Biochemist: How does a binder grip a helical surface that mixes small, nonpolar side chains with exposed carboxylates? That is the problem at this site on a MarR family transcriptional regulator from Atopobiaceae.

The target sequence is: MRQRDSPFVSSEVTTMEQEGRSLEDMHMLLYRAYHAQTNYLRPRMAQLGLGPGQPKLLAYLAVHGISTQHEMAAFFEVDDAAISRMLDLLRQAGLVRTTRGQDRRTKTVELTATGHGALAAWDSVCDNVQDVMLAGLSAEERATLAALLERVHENLATASAPAAPSHPAAPSHLATAPHGNPQGGAR

The starting minibinder, 67 residues long, is: MSQKEKIAKLLEEFADSLMKRGKLTEKEFEGLFEFILQLGKDTENYDELKKELEKIRKKFKKKIKKR

Predicted starting complex, target first:
């Protein structure tokens, strides 16, 4: 925004919509920004040998510690079979270990030392993408952008919420980095 | 840059980044080291990679203890 003092900037943006749909089409601006971030992160995730959704499972375990597969399925709102398949991939990669409990129906999951290392590497990648996408923004612009994105998220979450929640909703402040960051567990 | 050099650079870059943000304990660094070692397990010259990673490991263990 070149004119911080001018209240007329938003009316000129509205006028420009007739000339360029993408400049005033907020949902497409959000979609394109998200897609650009995803495209940036995808090859870096693959370089670390991580698939979609895997970083968020690692982050969950780092925050919550030893957890049951059922607890994780409930938190991520997926069925037990889906979470089991995702965790089995992480186990095969040596990033988690699973243990069948005394109940034989209860499987517990925890990060290995290597799994903590993978999350640390992923955290470094995420710090980098923040530096890249926020380049050239002042501290004030970064704070404003964060607040506006949080408000957009809250508006959509509120509009989509059931009338009476039966369990805690997913954390509303998490912007989607691909599938796991910063949704790393309930914060 | 060779595959060995690329992988060794990853360890340094990740460890430096996390240290600058105050997020790297000795235990966390050892986990990172093991993960990077696993990531490089199929490199052409794995024995040379291991030696290079061990040099980096000693460097960062000293840095962590100085903090």
């Amino acid at each position: 925004m070149r004119q911080r003092d001018s209240p007329f900037v938003s009316s000129e943006v509205t006028t420009m919509e007739q000339e360029g749909r993408s400049l005033e089409d907020m949902h497409m601006l959000l979609y394109r920004a998200y897609h650009a971030q995803t495209n940036y992160l995808r090859p870096r995730m693959a370089q670390l040998g991580l698939g979609p959704g895997q970083p968020k499972l690692l982050a969950y375990l780092a925050v919550h510690g030893i957890s049951t597969q059922h607890e994780m399925a409930a938190f991520f709102e997926v069925d037990d079979a889906a979470i089991s398949r995702m965790l089995d991939l992480l186990r095969q990669a040596g990033l988690v270990r699973t243990t069948r409990g005394q109940d034989r129906r209860t499987k517990t999951v925890e990060l290995t030392a290597t799994g903590h290392g993978a999350l640390a590497a992923w955290d470094s990648v995420c710090d980098n993408v923040q530096d890249v996408m926020l380049a050239g923004l002042s501290a004030e612009e970064r704070a404003t952008l964060a607040a506006l994105l949080e408000r957009v998220h809250e508006n959509l979450a509120t509009a989509s919420a059931p009338a009476a929640p039966s369990h805690p909703a997913a954390p509303s402040h998490l912007a989607t980095a691909p599938h796991g960051n910063p949704q790393g567990g309930a914060r | 840059m060779s595959q060995k050099e690329k992988i060794a650079k990853l360890l340094e870059e990740f460890a430096d980044s996390l240290m600058k943000r105050g997020k790297l304990t000795e235990k966390e660094f050892e986990g990172l080291f093991e993960f990077i070692l696993q990531l490089g397990k199929d490199t052409e010259n794995y024995d040379e990679l291991k030696k290079e990673l061990e040099k980096i490991r000693k460097k960062f263990k000293k840095k962590i203890k100085k903090r």

Structural biologist: All the structures and outcomes here are computed, not measured. Each trial alters the best design so far, and residues are the binder's unless we assign them to the target.

Biochemist: In helix 1, Leu10 touches target Gln47, and Phe14 touches target Leu48, Ala121, Ser124 and Val125. Before I order p.Leu10Asn with p.Phe14Asn, is the pair predicted to hurt binding?

Structural biologist: Yes, predicted binding suffers badly, and no reliable complex emerges. Small amides probably cannot replace that nonpolar packing.

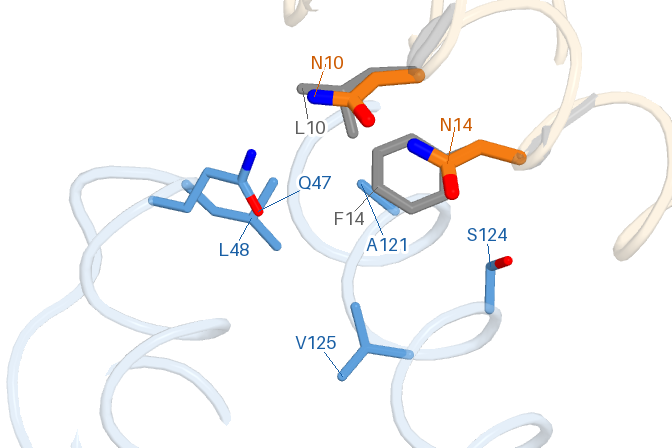
Substitutions p.Leu10Asn and p.Phe14Asn, with old side chains gray, new ones orange, and target residues including Gln47 and Leu48 blue. Each close-up shows one of several predicted models, with close polar atoms joined by dashes; the text counts only contacts that most of the models share.

Biochemist: In helix 2, Phe35 contacts target Leu48, Leu95, Thr114, Gly117, Ala118 and Ala121, while Gln38 hydrogen-bonds to the backbone of target Ala93. Which direction does binding move with p.Phe35Tyr and p.Gln38Tyr?

Structural biologist: Sharply downward in the prediction, with no dependable placement. An added hydroxyl may not suit Phe35's largely nonpolar pocket, and Tyr38 may forfeit the backbone bond.

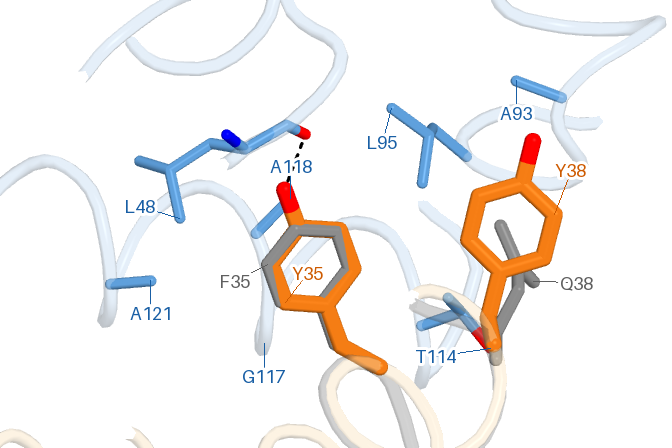
Substitutions p.Phe35Tyr and p.Gln38Tyr with target Leu48, Ala93 and Leu95.

Biochemist: Leu18 in helix 1 rests on target Ala120, and Glu34, beside Phe35, grazes target Thr114. Do p.Leu18Ser, p.Glu34Arg and p.Phe35Leu reduce binding?

Structural biologist: Yes, modelled binding drops greatly, leaving the contacts uncertain. Leucine may underfill the pocket, though all three substitutions remain suspects.

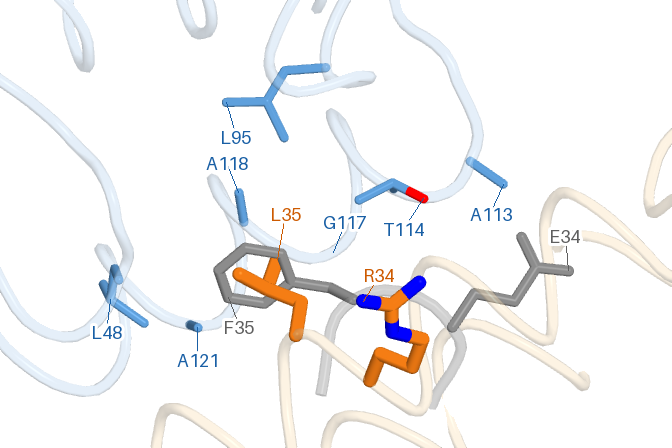
Substitutions p.Glu34Arg and p.Phe35Leu with target Leu95 and Thr114.

Biochemist: Both interface phenylalanines touch target Leu48 and Ala121. Verdict on p.Phe14Trp with p.Phe35Trp?

Structural biologist: Strongly detrimental, as computed, without a convincing bound arrangement. Indole may be too bulky at either position.

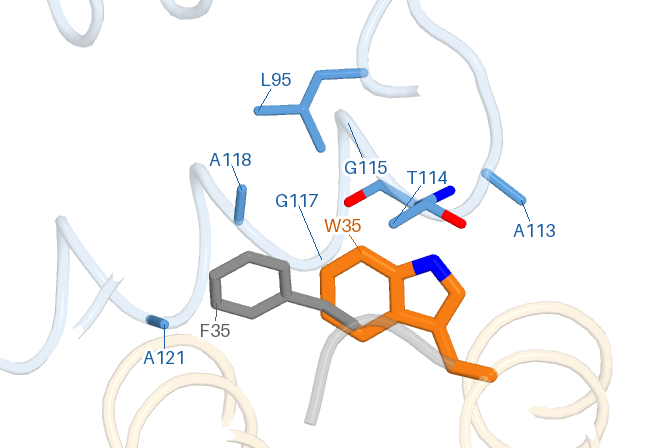
Substitution p.Phe35Trp with target Leu95, Gly117 and Ala118.

Biochemist: Lys23, in the loop, has no lasting contact, and Gly31 in helix 2 skims target Ala113, Thr114 and Gly117. How does p.Lys23Arg with p.Gly31Gln compare with the best design so far?

Structural biologist: It outperforms it in predicted affinity, so both carry forward. Arg23 forms salt bridges with target Asp123 and Asp127, Gln31 lies against target Ala113 and His116, and Gln38 gains contact with target Thr114. Charge pairing, added packing or both could be responsible.

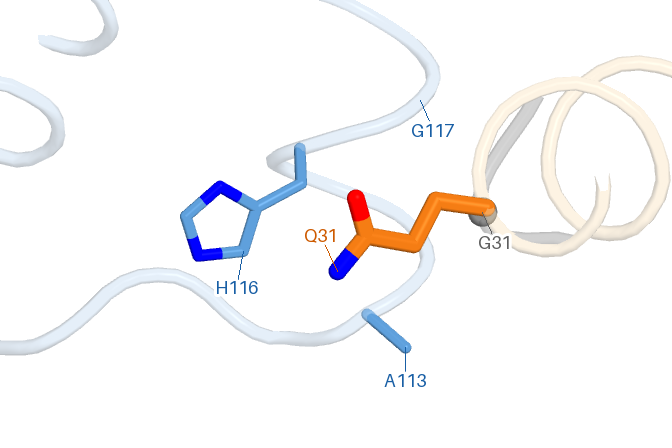
Substitution p.Gly31Gln with target Ala113, His116 and Gly117.

Biochemist: Leu10 meets target Gln47, Gln31 has those new contacts, and Phe35 occupies its pocket. Before I order p.Leu10Gln, p.Gln31Tyr and p.Phe35Leu, do they hurt?

Structural biologist: Yes, expected binding suffers severely, and the binder's position is unclear. Losing the Phe35 ring is a plausible cause, but it is not isolated.

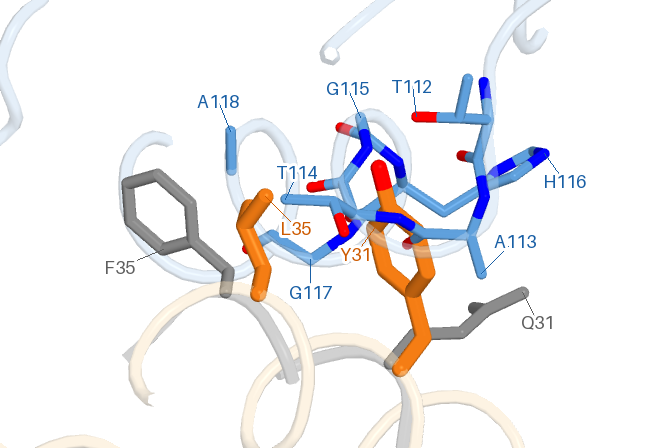
Substitutions p.Gln31Tyr and p.Phe35Leu with target Ala113, His116 and Gly117.

Biochemist: Unlike Leu10, against target Gln47, Ala15 in the same helix has no consistent partner. Which way does binding move with p.Leu10Met and p.Ala15Ser?

Structural biologist: Far downward, by prediction, with no trustworthy complex. The contacts do not explain it, although serine might destabilize the helix.

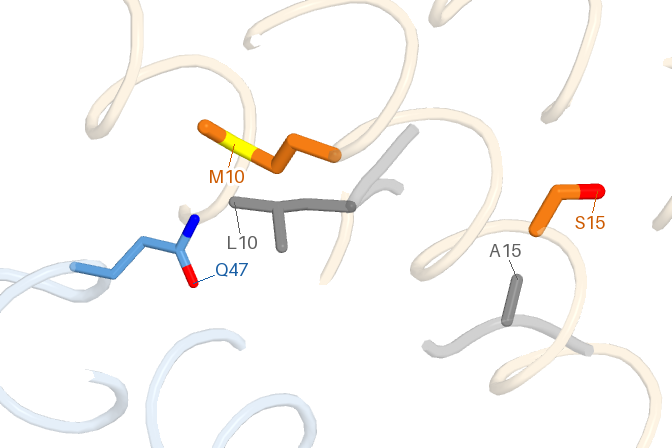
Substitutions p.Leu10Met and p.Ala15Ser with target Gln47.

Biochemist: Arg23 pairs with target Asp123 and Asp127, and Gln31 touches target Ala113 and His116. Do p.Arg23Glu and p.Gln31Glu reduce binding?

Structural biologist: Yes, computed binding falls steeply, and no clear interface forms. The target's aspartates probably repel Glu23, while Glu31's share is unknown.

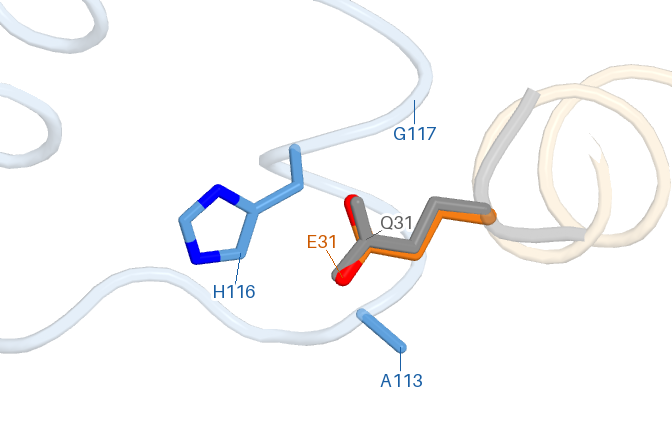
Substitution p.Gln31Glu with target Ala113 and His116.

Biochemist: Glu13 in helix 1 brushes target Ser124, while Gln31 and Phe35 meet the target helix around His116 and Gly117. Verdict on p.Glu13Asp, p.Gln31Arg and p.Phe35Leu?

Structural biologist: Highly detrimental in the model, with the docking unresolved. Every Leu35 variant fares this way, which suggests the ring matters, although other substitutions always accompany it.

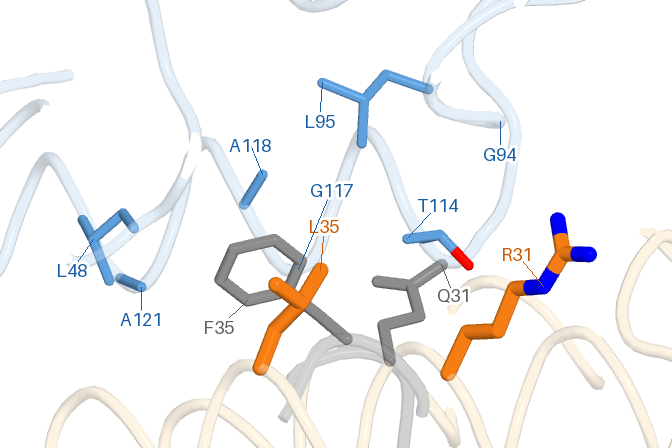
Substitutions p.Gln31Arg and p.Phe35Leu with target Leu95, Thr114 and Gly117.

Biochemist: Phe35 and Leu39, a helical turn apart, share target Leu48. How does p.Phe35His with p.Leu39Ser compare with the best design so far?

Structural biologist: It falls far short in predicted affinity and finds no credible seat. Polar side chains likely cover the target's leucines poorly.

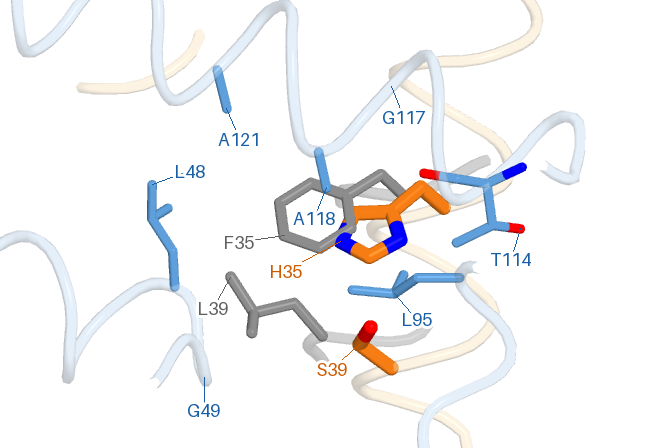
Substitutions p.Phe35His and p.Leu39Ser with target Leu48 and Leu95.

Biochemist: Take Gln31, beside target His116, and Phe35 in its pocket again. Before I order p.Gln31Tyr with p.Phe35Ile, does that hurt?

Structural biologist: Yes, modelled binding suffers greatly, and new contacts cannot be assigned. Branched isoleucine may fit poorly where a flat ring sits, or Tyr31 may crowd the surface.

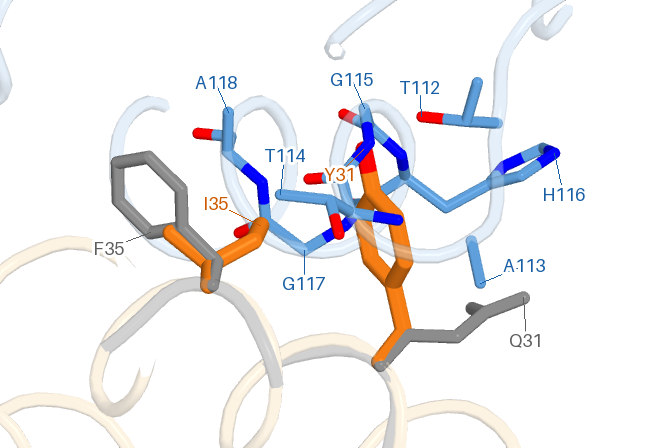
Substitutions p.Gln31Tyr and p.Phe35Ile with target Thr114, His116 and Gly117.

Biochemist: Leu10 touches target Gln47, while the terminal Arg67 has no regular contact. Which direction with p.Leu10Met and p.Arg67Gln?

Structural biologist: Predicted binding moves upward, and both are kept. Met10 still touches target Gln47, Gln67 stays unengaged, and Arg21 takes over Arg23's salt bridge to target Asp123. Those contacts offer no clear cause. Since methionine is tolerated here, Ser15 becomes the likelier culprit in the earlier pairing.

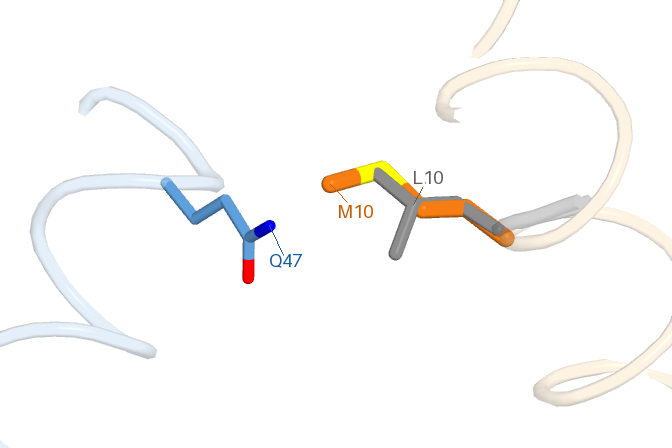
Substitution p.Leu10Met with target Gln47.

Biochemist: Leu18 rests on target Ala120, and Gln31 on target Ala113 and His116. Do p.Leu18Asn and p.Gln31Ser reduce binding?

Structural biologist: Yes, they reduce predicted binding. Asn18 hydrogen-bonds to the target's Ala120 backbone and Ser124, while Ser31 retains only target His116. The new bonds may not repay the lost packing.

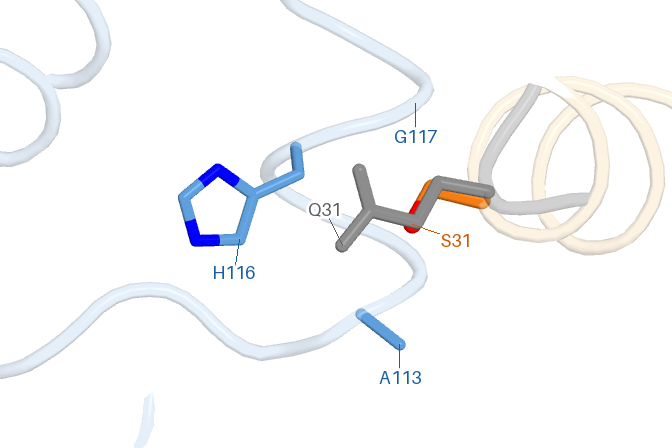
Substitution p.Gln31Ser with target Ala113 and His116.

Biochemist: Leu18 and Gln31 therefore keep their contacts, and Glu28 in helix 2 has no steady partner. Verdict on p.Leu18Asn and p.Gln31Ser together with p.Glu28Val?

Structural biologist: Beneficial, as computed, and all three carry forward. Asn18 bonds to the backbone of target Ala120, which Val28 just grazes, and Ser31 touches target His116. Ser17 gains a hydrogen bond and Arg23 a salt bridge to target Asp127. Arg21 trades target Asp123 for Asp131, and Gln38 loses target Thr114.

Only Val28 distinguishes this from the previous trial, so it earns the credit in this background. With so little contact, the benefit may come from removing a negative charge near an acidic surface.

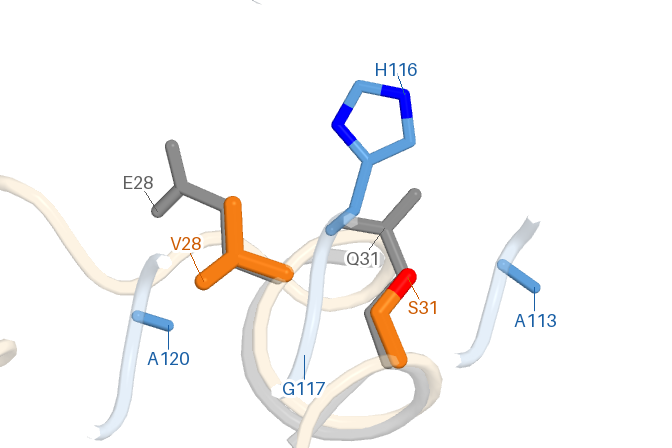
Substitutions p.Glu28Val and p.Gln31Ser with target His116 and Ala120.

Biochemist: Ser31 touches target His116, and Leu39 target Leu48. How does p.Ser31Ile with p.Leu39Ile compare with the best design so far?

Structural biologist: It falls far short in expected affinity. Both contacts persist and Leu32 gains target Ala120, but Gln38 loses its bond to target Ala93. Branching close to the backbone may shift how helix 2 sits.

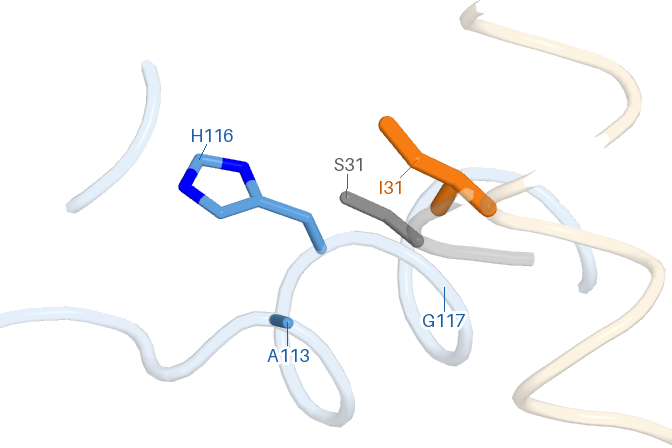
Substitution p.Ser31Ile with target Ala113 and His116.

Biochemist: Arg23 bridges to target Asp123 and Asp127, and Leu32 in helix 2 covers target Ala121. Before I order p.Arg23Pro with p.Leu32Glu, do they hurt?

Structural biologist: Yes, predicted binding suffers heavily, with no settled orientation. Proline cannot form those bridges and may distort the loop, while glutamate would bring charge against a methyl group.

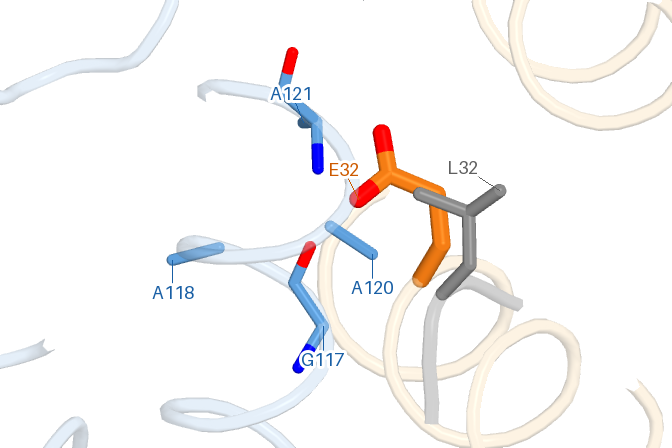
Substitution p.Leu32Glu with target Ala120 and Ala121.

Biochemist: Which design is best overall?

Structural biologist: The one carrying p.Leu10Met, p.Leu18Asn, p.Lys23Arg, p.Glu28Val, p.Gly31Ser and p.Arg67Gln. It is predicted to bind far better than the start, through a confidently modelled interface.

Its sequence is: MSQKEKIAKMLEEFADSNMKRGRLTEKVFESLFEFILQLGKDTENYDELKKELEKIRKKFKKKIKKQ

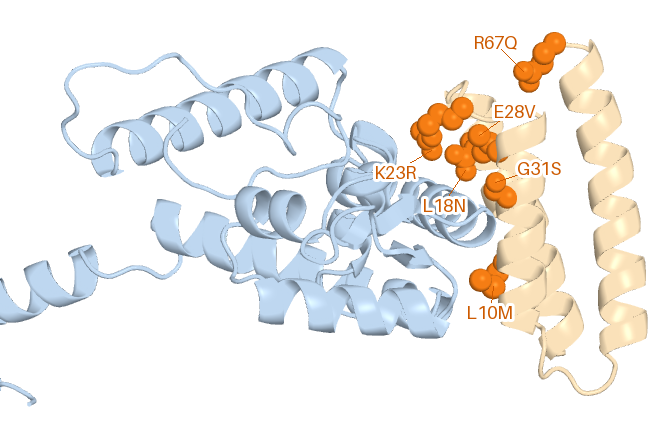
The final complex, with the target pale blue, the binder pale orange, and side chains that differ from the start as orange spheres.

Biochemist: So what does this target want from a binder?

Structural biologist: The predictions favor a nonpolar core of Phe14 and Phe35, flanked by Leu32 and Leu39, over the target's Leu48, Leu95, Gly117 and Ala121. Beside it, they favor Arg21 and Arg23 facing the target's aspartates, with hydrogen bonds from Ser17, Asn18 and Gln38. At the edges, methionine suits position 10, serine or glutamine fits 31, and valine is preferred to glutamate at 28. Asn18 and Ser31 come out ahead only alongside that valine.

They disfavor resizing the core rings, putting polar groups in the core, and pointing negative charge at the acidic patch. Because the substitutions come in groups, most of these individual preferences remain inferences.